# Shaping a minibinder against an LprI-like protein

The target is a lysozyme inhibitor LprI-like N-terminal domain-containing protein from Gammaproteobacteria: MKKTLGILILTLLSVPAYSAIRNSEIRDLEKEIIKNEWSACLTPNNFYDQVYCASKVYGVVDKVLNDQYKNTVKLLSKEQSKRLKTVQIKWIRNRDDKCAKIIDGSVMLDISCSTKLTVESIYYLKQIGRNPNDFNLLLSEYERGE

The starting design is a minibinder of 64 residues: DFRELSIRLRLRLDGGRQVYLVVRPADDGRITIYLVDRDPDNSLSISEAVRIIRRALAELFFAE

The two are predicted to dock like this:
Amino acid sequence: MKKTLGILILTLLSVPAYSAIRNSEIRDLEKEIIKNEWSACLTPNNFYDQVYCASKVYGVVDKVLNDQYKNTVKLLSKEQSKRLKTVQIKWIRNRDDKCAKIIDGSVMLDISCSTKLTVESIYYLKQIGRNPNDFNLLLSEYERGE
Amino acid sequence: DFRELSIRLRLRLDGGRQVYLVVRPADDGRITIYLVDRDPDNSLSISEAVRIIRRALAELFFAE
């Protein structure tokens, strides 16, 4: 009479494991992108070195994002690329709205926030380019990651 | 006392427009960038400011 409840419990427990695996893969991706920069910035000795390293990492992940987007688009149909472009524009706007704000007529940008979300975008674009047969599912997951 | 450290750069944009890029620690130690128009009657959108910051950093680190 109670054997069917075991199956339901198993499916509920697997959802948190998916999120933990994805988050671990995103952290590993960040480390891979910045491995050459990380060694140069491992022990910044003053404020200027901290600013340089944070700014350099931001520039590196921004360049990698642009390169990854171009490479992913090359692997997609025209229709798929059009749909990806719409999602990508929205993702970038949401990233900037989360990581930046207007304060007394100026714009403040949190570099660490923007770097982390940029690596997340790279992760989804890599998955989409590697698995074009799963485009609809992966694009939906990317859009929801906002 | 924690002395606030800031780096201030003046950037010249197309059409002679000038903005200040100010880099400073936040209260929690994270590095933040402020972009403010030198002309107080002008305003910057978030999108415009991020584009300016990305361009400036790309020119600084990846100039050809």
């Amino acid at each position: 009479m109670k054997k069917t409840l075991g199956i339901l419990i198993l499916t509920l427990l697997s959802v948190p494991a998916y999120s933990a695996i994805r988050n671990s893969e995103i952290r590993d991706l960040e480390k891979e992108i910045i491995k050459n920069e990380w060694s140069a910035c491992l022990t910044p000795n003053n404020f200027y070195d901290q600013v340089y390293c944070a700014s350099k990492v931001y520039g590196v992940v921004d360049k990698v994002l642009n390169d990854q987007y171009k490479n992913t688009v090359k692997l997609l149909s025209k229709e798929q690329s059009k749909r990806l472009k719409t999602v990508q524009i929205k993702w970038i706007r949401n990233r900037d709205d989360k990581c930046a704000k207007i304060i007394d007529g100026s714009v403040m940008l949190d570099i660490s926030c923007s770097t982390k979300l940029t690596v997340e975008s790279i992760y989804y674009l890599k998955q989409i380019g590697r698995n074009p047969n799963d485009f609809n599912l992966l694009l939906s997951e990317y859009e929801r990651g906002e | 006392d924690f002395r606030e450290l800031s780096i201030r750069l003046r950037l010249r944009l197309d059409g002679g427009r000038q903005v200040y890029l100010v880099v400073r620690p936040a209260d929690d130690g994270r590095i933040t960038i402020y972009l403010v128009d030198r002309d107080p009657d002008n305003s910057l959108s978030i999108s415009e400011a991020v584009r300016i910051i990305r361009r400036a950093l790309a020119e600084l680190f990846f100039a050809e």

The site combines helices and strands. The target's helices present hydrophobic side chains, including F47, V51 and Y58, among charged ones such as K56, D62 and D96. A target strand offers backbone hydrogen bonds at V107 and L109. The binder pairs its third strand with that edge and lays its helix across the neighboring surface.

All the structures here, and every verdict on whether a swap strengthens, weakens or maintains binding, come from computation rather than measurement. Each trial alters the working design, meaning the best so far, and is compared with it. Swaps always refer to binder residues.

## Trial 1: L5M and L35K

With L5M and L35K, computed binding goes down sharply. Beforehand, binder L5 rests on target F47 from a loop, and binder L35, in the third strand, makes a backbone hydrogen bond with target V107. The variant has no reliable modelled pose, so its contacts cannot be read. A charge beside the paired strands may be costly, but the two swaps cannot be separated.

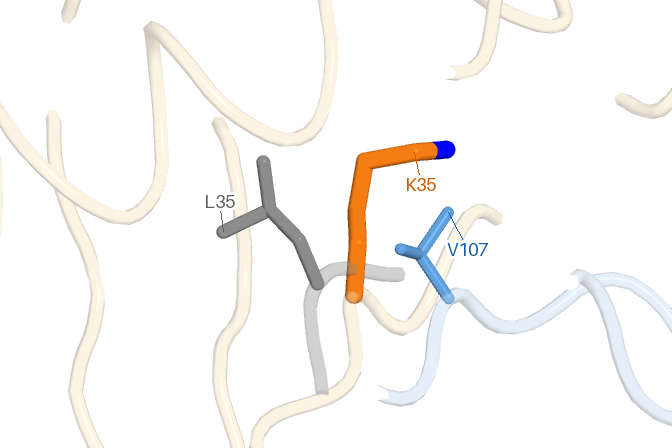
Binder swap L35K beside target V107, with the old side chain in gray, the new one in orange and the target in blue. Throughout, dashed lines are the polar contacts of just the one model drawn; only those that persist from model to model count as bonds in the text.

## Trial 2: Y34G and I46K

The design carrying Y34G and I46K is predicted to bind far worse. Binder Y34 lies against target M108, which glycine only grazes. In the helix, binder K46 keeps the isoleucine's contacts with target A100, K101 and I102 and hydrogen-bonds to the backbone of D97 and A100, but leaves D96. Glycine tends to loosen strands and lysine is costly to bury, so either could outweigh the new bonds.

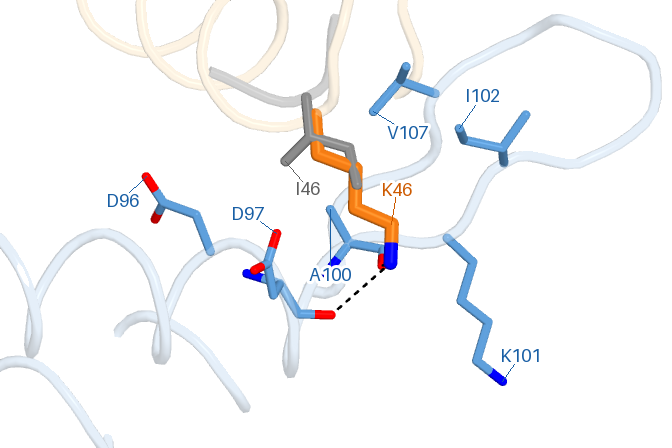
I46K among target D96, D97, A100, K101 and I102.

## Trial 3: L5Y and L57A

Together, L5Y and L57A have a strongly negative predicted effect. Binder position 5 still touches target F47, and helix position 57 still touches target Y58, so the contacts offer no clear explanation. Alanine may cover the Y58 ring less fully than leucine does, though the loop swap could also contribute.

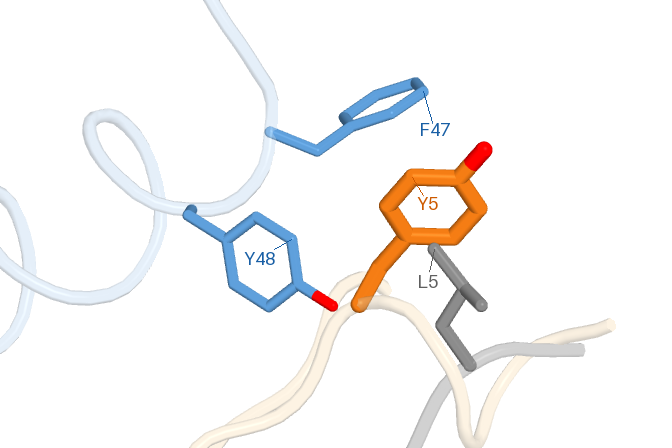
L5Y beside target F47 and Y48.

## Trial 4: L35M and A49V

Predicted binding is much weaker with L35M and A49V. Both positions keep their hold on target V107, the first through a backbone hydrogen bond and the second by packing from the binder helix. A longer side chain and a newly branched one might crowd this shared spot, but the contacts do not establish that.

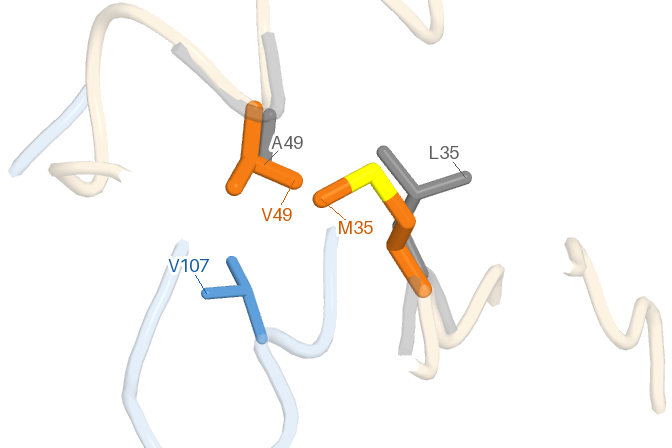
L35M and A49V around target V107.

## Trial 5: L5N

On its own, L5N is expected to hurt binding. The binder's loop leucine sits against target F47, whereas asparagine hardly reaches it. A small polar amide is a poor substitute for hydrocarbon next to a phenyl ring, and the reduced contact plausibly explains the drop in this design.

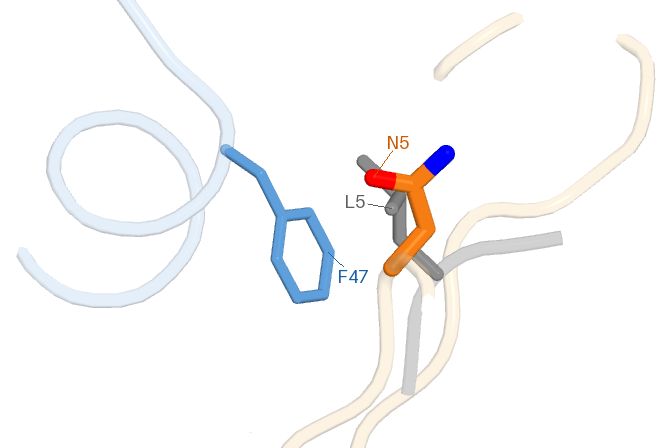
L5N near target F47 and Y48.

## Trial 6: L35F and L44M

Computed binding falls steeply after L35F and L44M. Binder F35 retains the backbone bond to target V107, while loop position 44 loses its faint touch on target I102 and V107. Elsewhere, binder I46 leaves target A100 and binder F61 leaves target K56. These scattered losses suggest that the helix shifts, perhaps to accommodate the ring, although neither swap is tested alone.

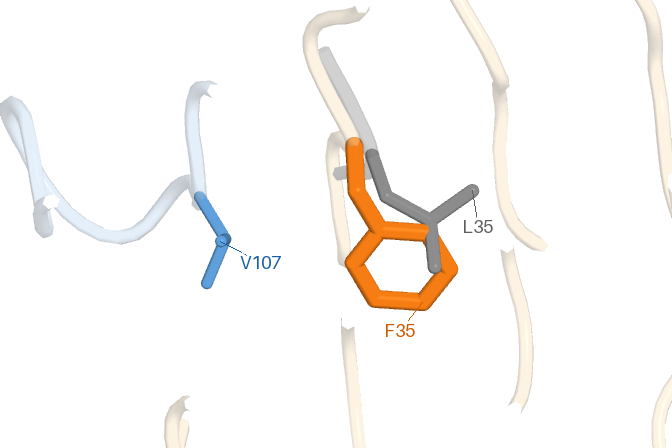
L35F next to target V107.

## Trial 7: I31L

The swap I31L is predicted to weaken binding. In the third strand, binder I31 contacts target F47, V51 and A54. Leucine keeps F47 and V51 but trades A54 for target I111. The two side chains are alike in size and greasiness, so shape probably matters: isoleucine branches closer to the backbone, which also suits a strand.

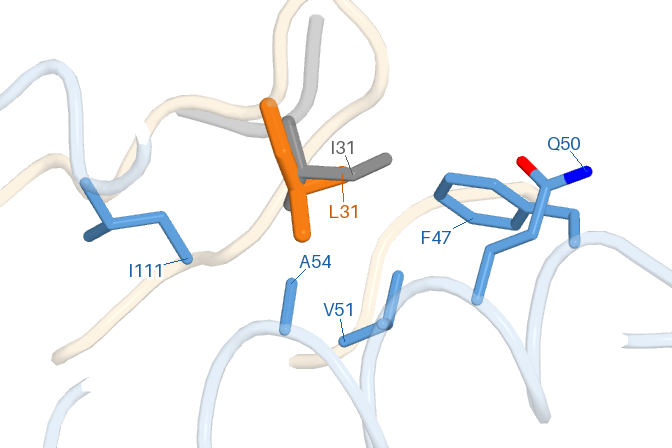
I31L among target F47, Q50, V51, A54 and I111.

## Trial 8: L5F and V50Y

The predicted effect of L5F with V50Y is negative. Binder position 5 stays on target F47. In the helix, binder V50 touches only target D96, while tyrosine also reaches Y58, A100 and L109. However, binder I46, R54 and F61 lose packing against target K101, D62 and K56, respectively. The large ring may gain its contacts by displacing the rest of the helix.

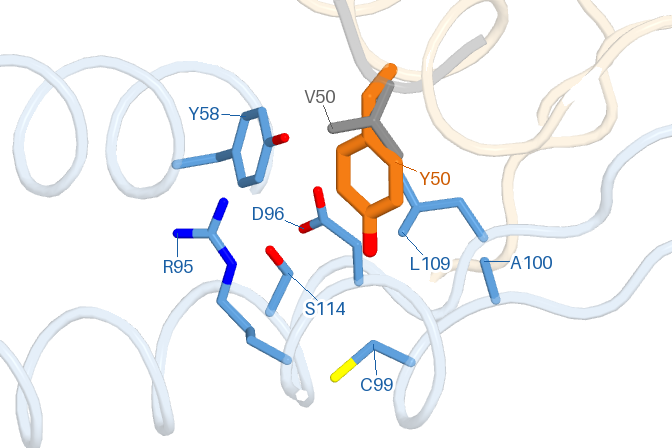
V50Y with target Y58, D96, A100 and L109.

## Trial 9: T32V

With T32V, computed binding goes up, and this variant becomes the working design. Both side chains lie against target M108 from the third strand. Valine has nearly the shape of threonine but replaces its hydroxyl with a methyl, which probably suits the nonpolar methionine better. Binder I33 also gains packing on target L109, and binder I53 on target Y58, while binder P25 loses target F47.

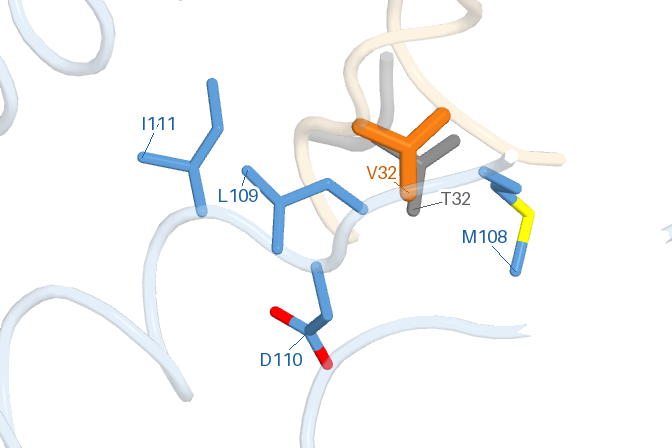
T32V beside target M108, L109, D110 and I111.

## Trial 10: F2V

Predicted binding is essentially unchanged by F2V. This loop position near the binder's amino terminus makes no lasting target contact with either side chain, which likely explains the indifference. The working design keeps F2.

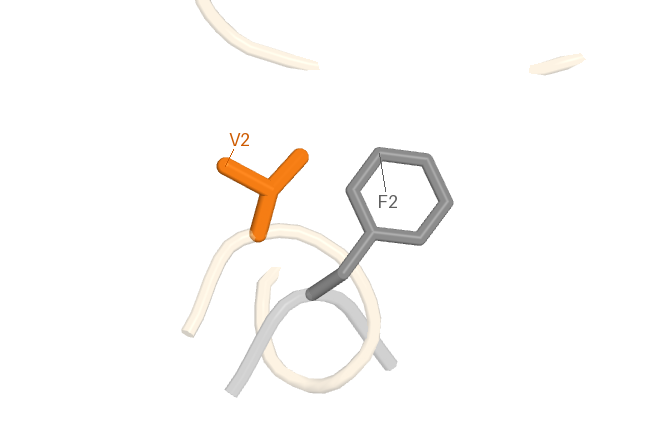
F2V, with no target residue near enough to draw.

## Trial 11: I33M and F62R

Combining I33M with F62R makes predicted binding weaker. Binder M33 keeps the backbone bond to target L109 and the contact with I111, but stops packing against L109. Near the helix's end, binder F62 covers target K56, G59 and V60, whereas arginine finds no stable partner. Either loss of hydrophobic contact could be responsible, and gains elsewhere, including a hydrogen bond from binder E64 to target Y52, apparently fail to compensate.

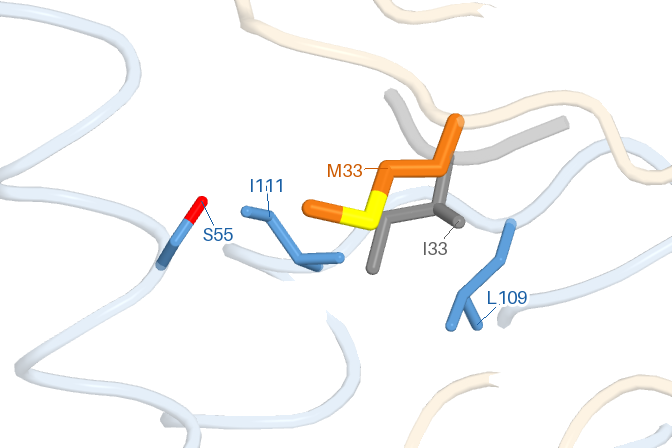
I33M with target S55, L109 and I111.

## Trial 12: F61A

The F61A variant is predicted to bind worse. From the helix, binder F61 spreads over target Y52, S55 and K56. Alanine instead touches target K56 and G59 and makes a backbone hydrogen bond to K56. Among other shifts, binder I31 loses a backbone bond to target I111. The ring's broad surface seems to provide support that a methyl cannot.

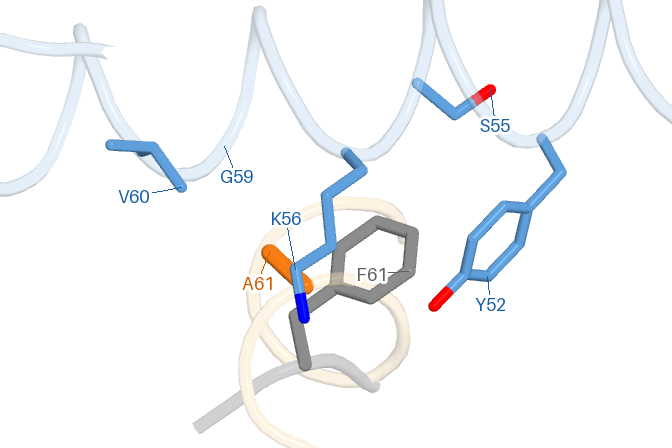
F61A against target Y52, S55, K56 and G59.

## Trial 13: S45A and F61I

The pair S45A and F61I is expected to hurt binding badly. Binder I61 touches the same target residues as phenylalanine, Y52, S55 and K56, and loop position 45 loses only a glancing contact with target V107. As with F61A, binder I31 loses its backbone bond to target I111, and binder I33 and I53 lose packing on target L109 and Y58. The ring may help seat the whole binder, but the size of this drop remains unexplained.

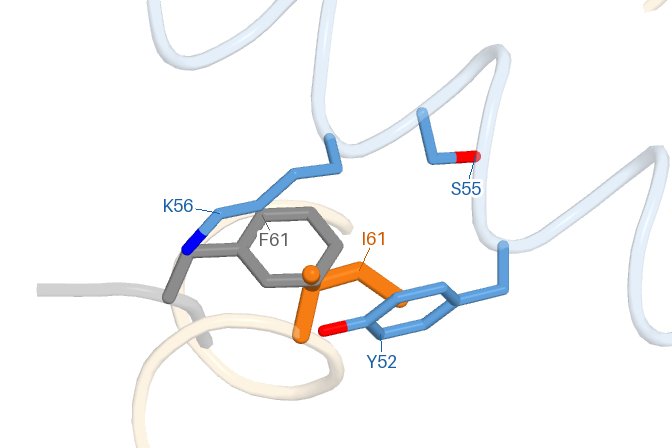
F61I against target Y52, S55 and K56.

## Trial 14: Y34I and L35A

Predicted binding is stronger with Y34I and L35A, and both join T32V in the working design. The contacts do not reveal why: binder position 34 still rests on target M108, and position 35 keeps its backbone bond to target V107. Isoleucine favors strands, and alanine may relieve crowding where the backbone supplies the contact. That would fit the setbacks involving lysine, methionine and phenylalanine at 35, but the credit belongs to the pair.

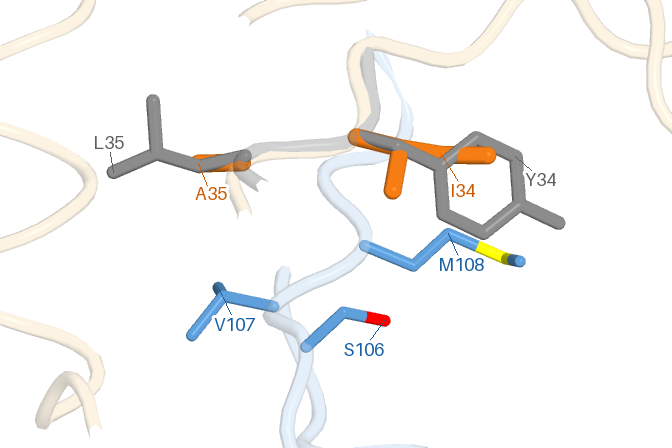
Y34I and L35A along target S106, V107 and M108.

## Trial 15: L60F

Computed binding holds about level with L60F. Although this helix position adjoins binder F61, neither leucine nor phenylalanine engages the target consistently. The extra hydrophobic surface presumably has nothing to cover, and the swap is not kept.

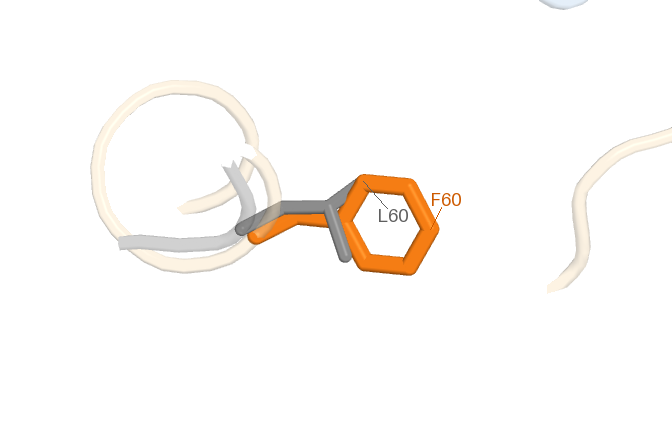
L60F, with no target residue within drawing range.

## Trial 16: S6K and V50I

After S6K and V50I, computed binding goes down. Binder loop position 6 has no persistent target contact before or after. Binder I50 keeps target D96 and adds L109, but binder L5 loses target F47 and binder V36 loses target S106. Even a little extra bulk at 50 may disturb the fit, though the new lysine cannot be excluded as a cause.

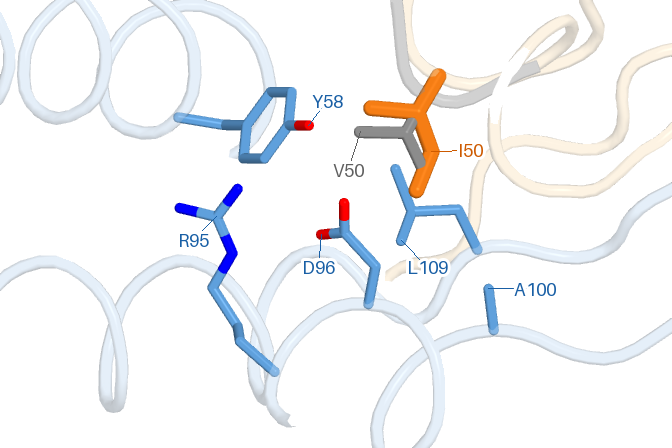
V50I near target Y58, R95, D96, A100 and L109.

## Trial 17: V50Y

Tried alone, V50Y has a negative predicted effect. Tyrosine adds target L109 to the valine's contact with D96, while binder I34 comes off target M108. This time the loss can be assigned to binder position 50, supporting the inference that a larger side chain there costs packing elsewhere.

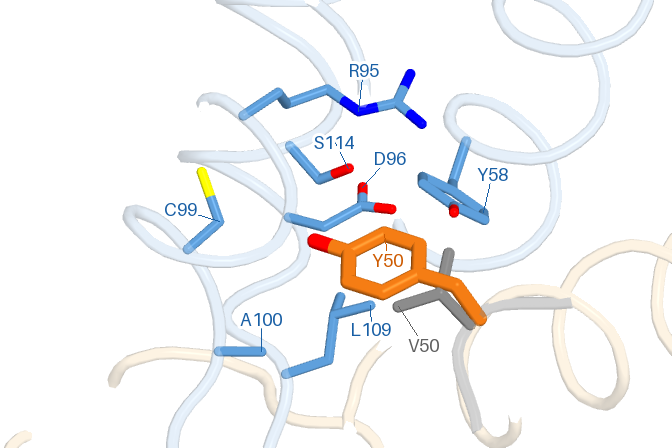
V50Y among target Y58, R95, D96, A100 and L109.

## Trial 18: I31Y

With I31Y, the design is predicted to bind much worse. In the working design, binder I31 nestles against target V51, A54 and I111 and makes a backbone bond with I111. Tyrosine retains only the A54 contact. Its long, polar-tipped ring probably fits this hydrophobic patch poorly, disrupting both packing and strand pairing.

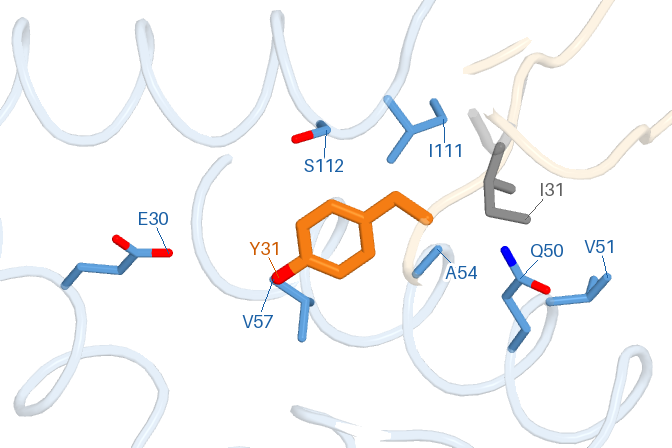
I31Y among target Q50, V51, A54 and I111.

## Trial 19: L5N

Repeated in the current working design, L5N leaves predicted binding about the same and is not kept. Asparagine now maintains the contact with target F47 that it nearly lost in trial 5. The intervening strand swaps may make the loop more forgiving, a reminder that a swap's effect can depend on the surrounding sequence.

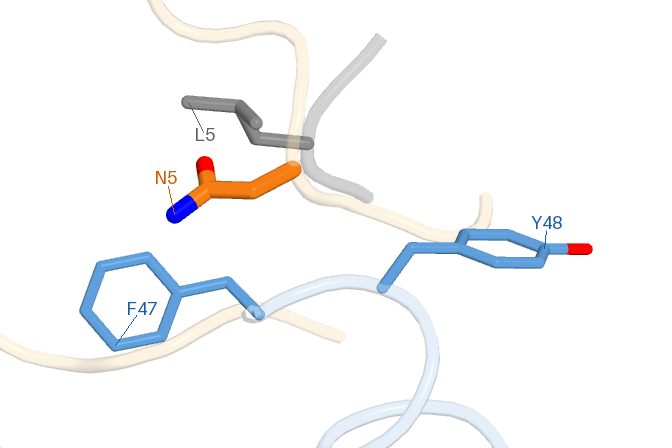
L5N alongside target F47 and Y48.

## What this target wants from a binder

The best design comes from trial 14, carries T32V, Y34I and L35A, and is predicted to bind far better than the start: DFRELSIRLRLRLDGGRQVYLVVRPADDGRIVIIAVDRDPDNSLSISEAVRIIRRALAELFFAE

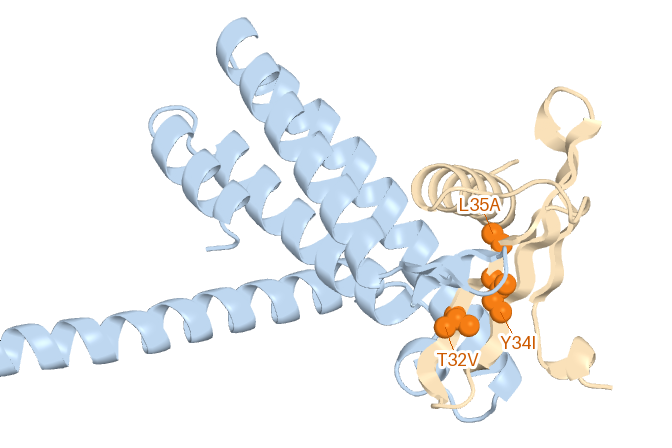
The final complex, with the target in pale blue, the binder in pale orange and side chains that differ from the start as orange spheres.

The predictions favor a binder strand whose backbone at positions 31, 33 and 35 pairs with target I111, L109 and V107. They favor hydrophobic side chains that branch near the backbone along it: isoleucine at 31 against target V51, A54 and I111, and valine at 32 against target M108. Isoleucine at binder 33 and 34 and a small alanine at 35 complete the pattern, although their evidence comes only from paired swaps.

On the binder helix, the predictions favor a compact valine at 50 and an aromatic ring at 61 over target Y52, S55 and K56. Paired trials are also consistent with keeping binder I46, L57 and F62 large and hydrophobic, and A49 small. Binder R30 and R54 form modelled salt bridges with target D110 and D62, but no trial tests their worth.

The predictions argue against leucine or tyrosine at binder 31, added bulk at 50 and removing the ring at 61, and less certainly against glycine at 34 or long or bulky replacements at 35. The swaps at binder 2 and 60, which lack steady target contacts, make little computed difference. A new local contact is not in itself expected to help, especially when packing or strand pairing is lost elsewhere.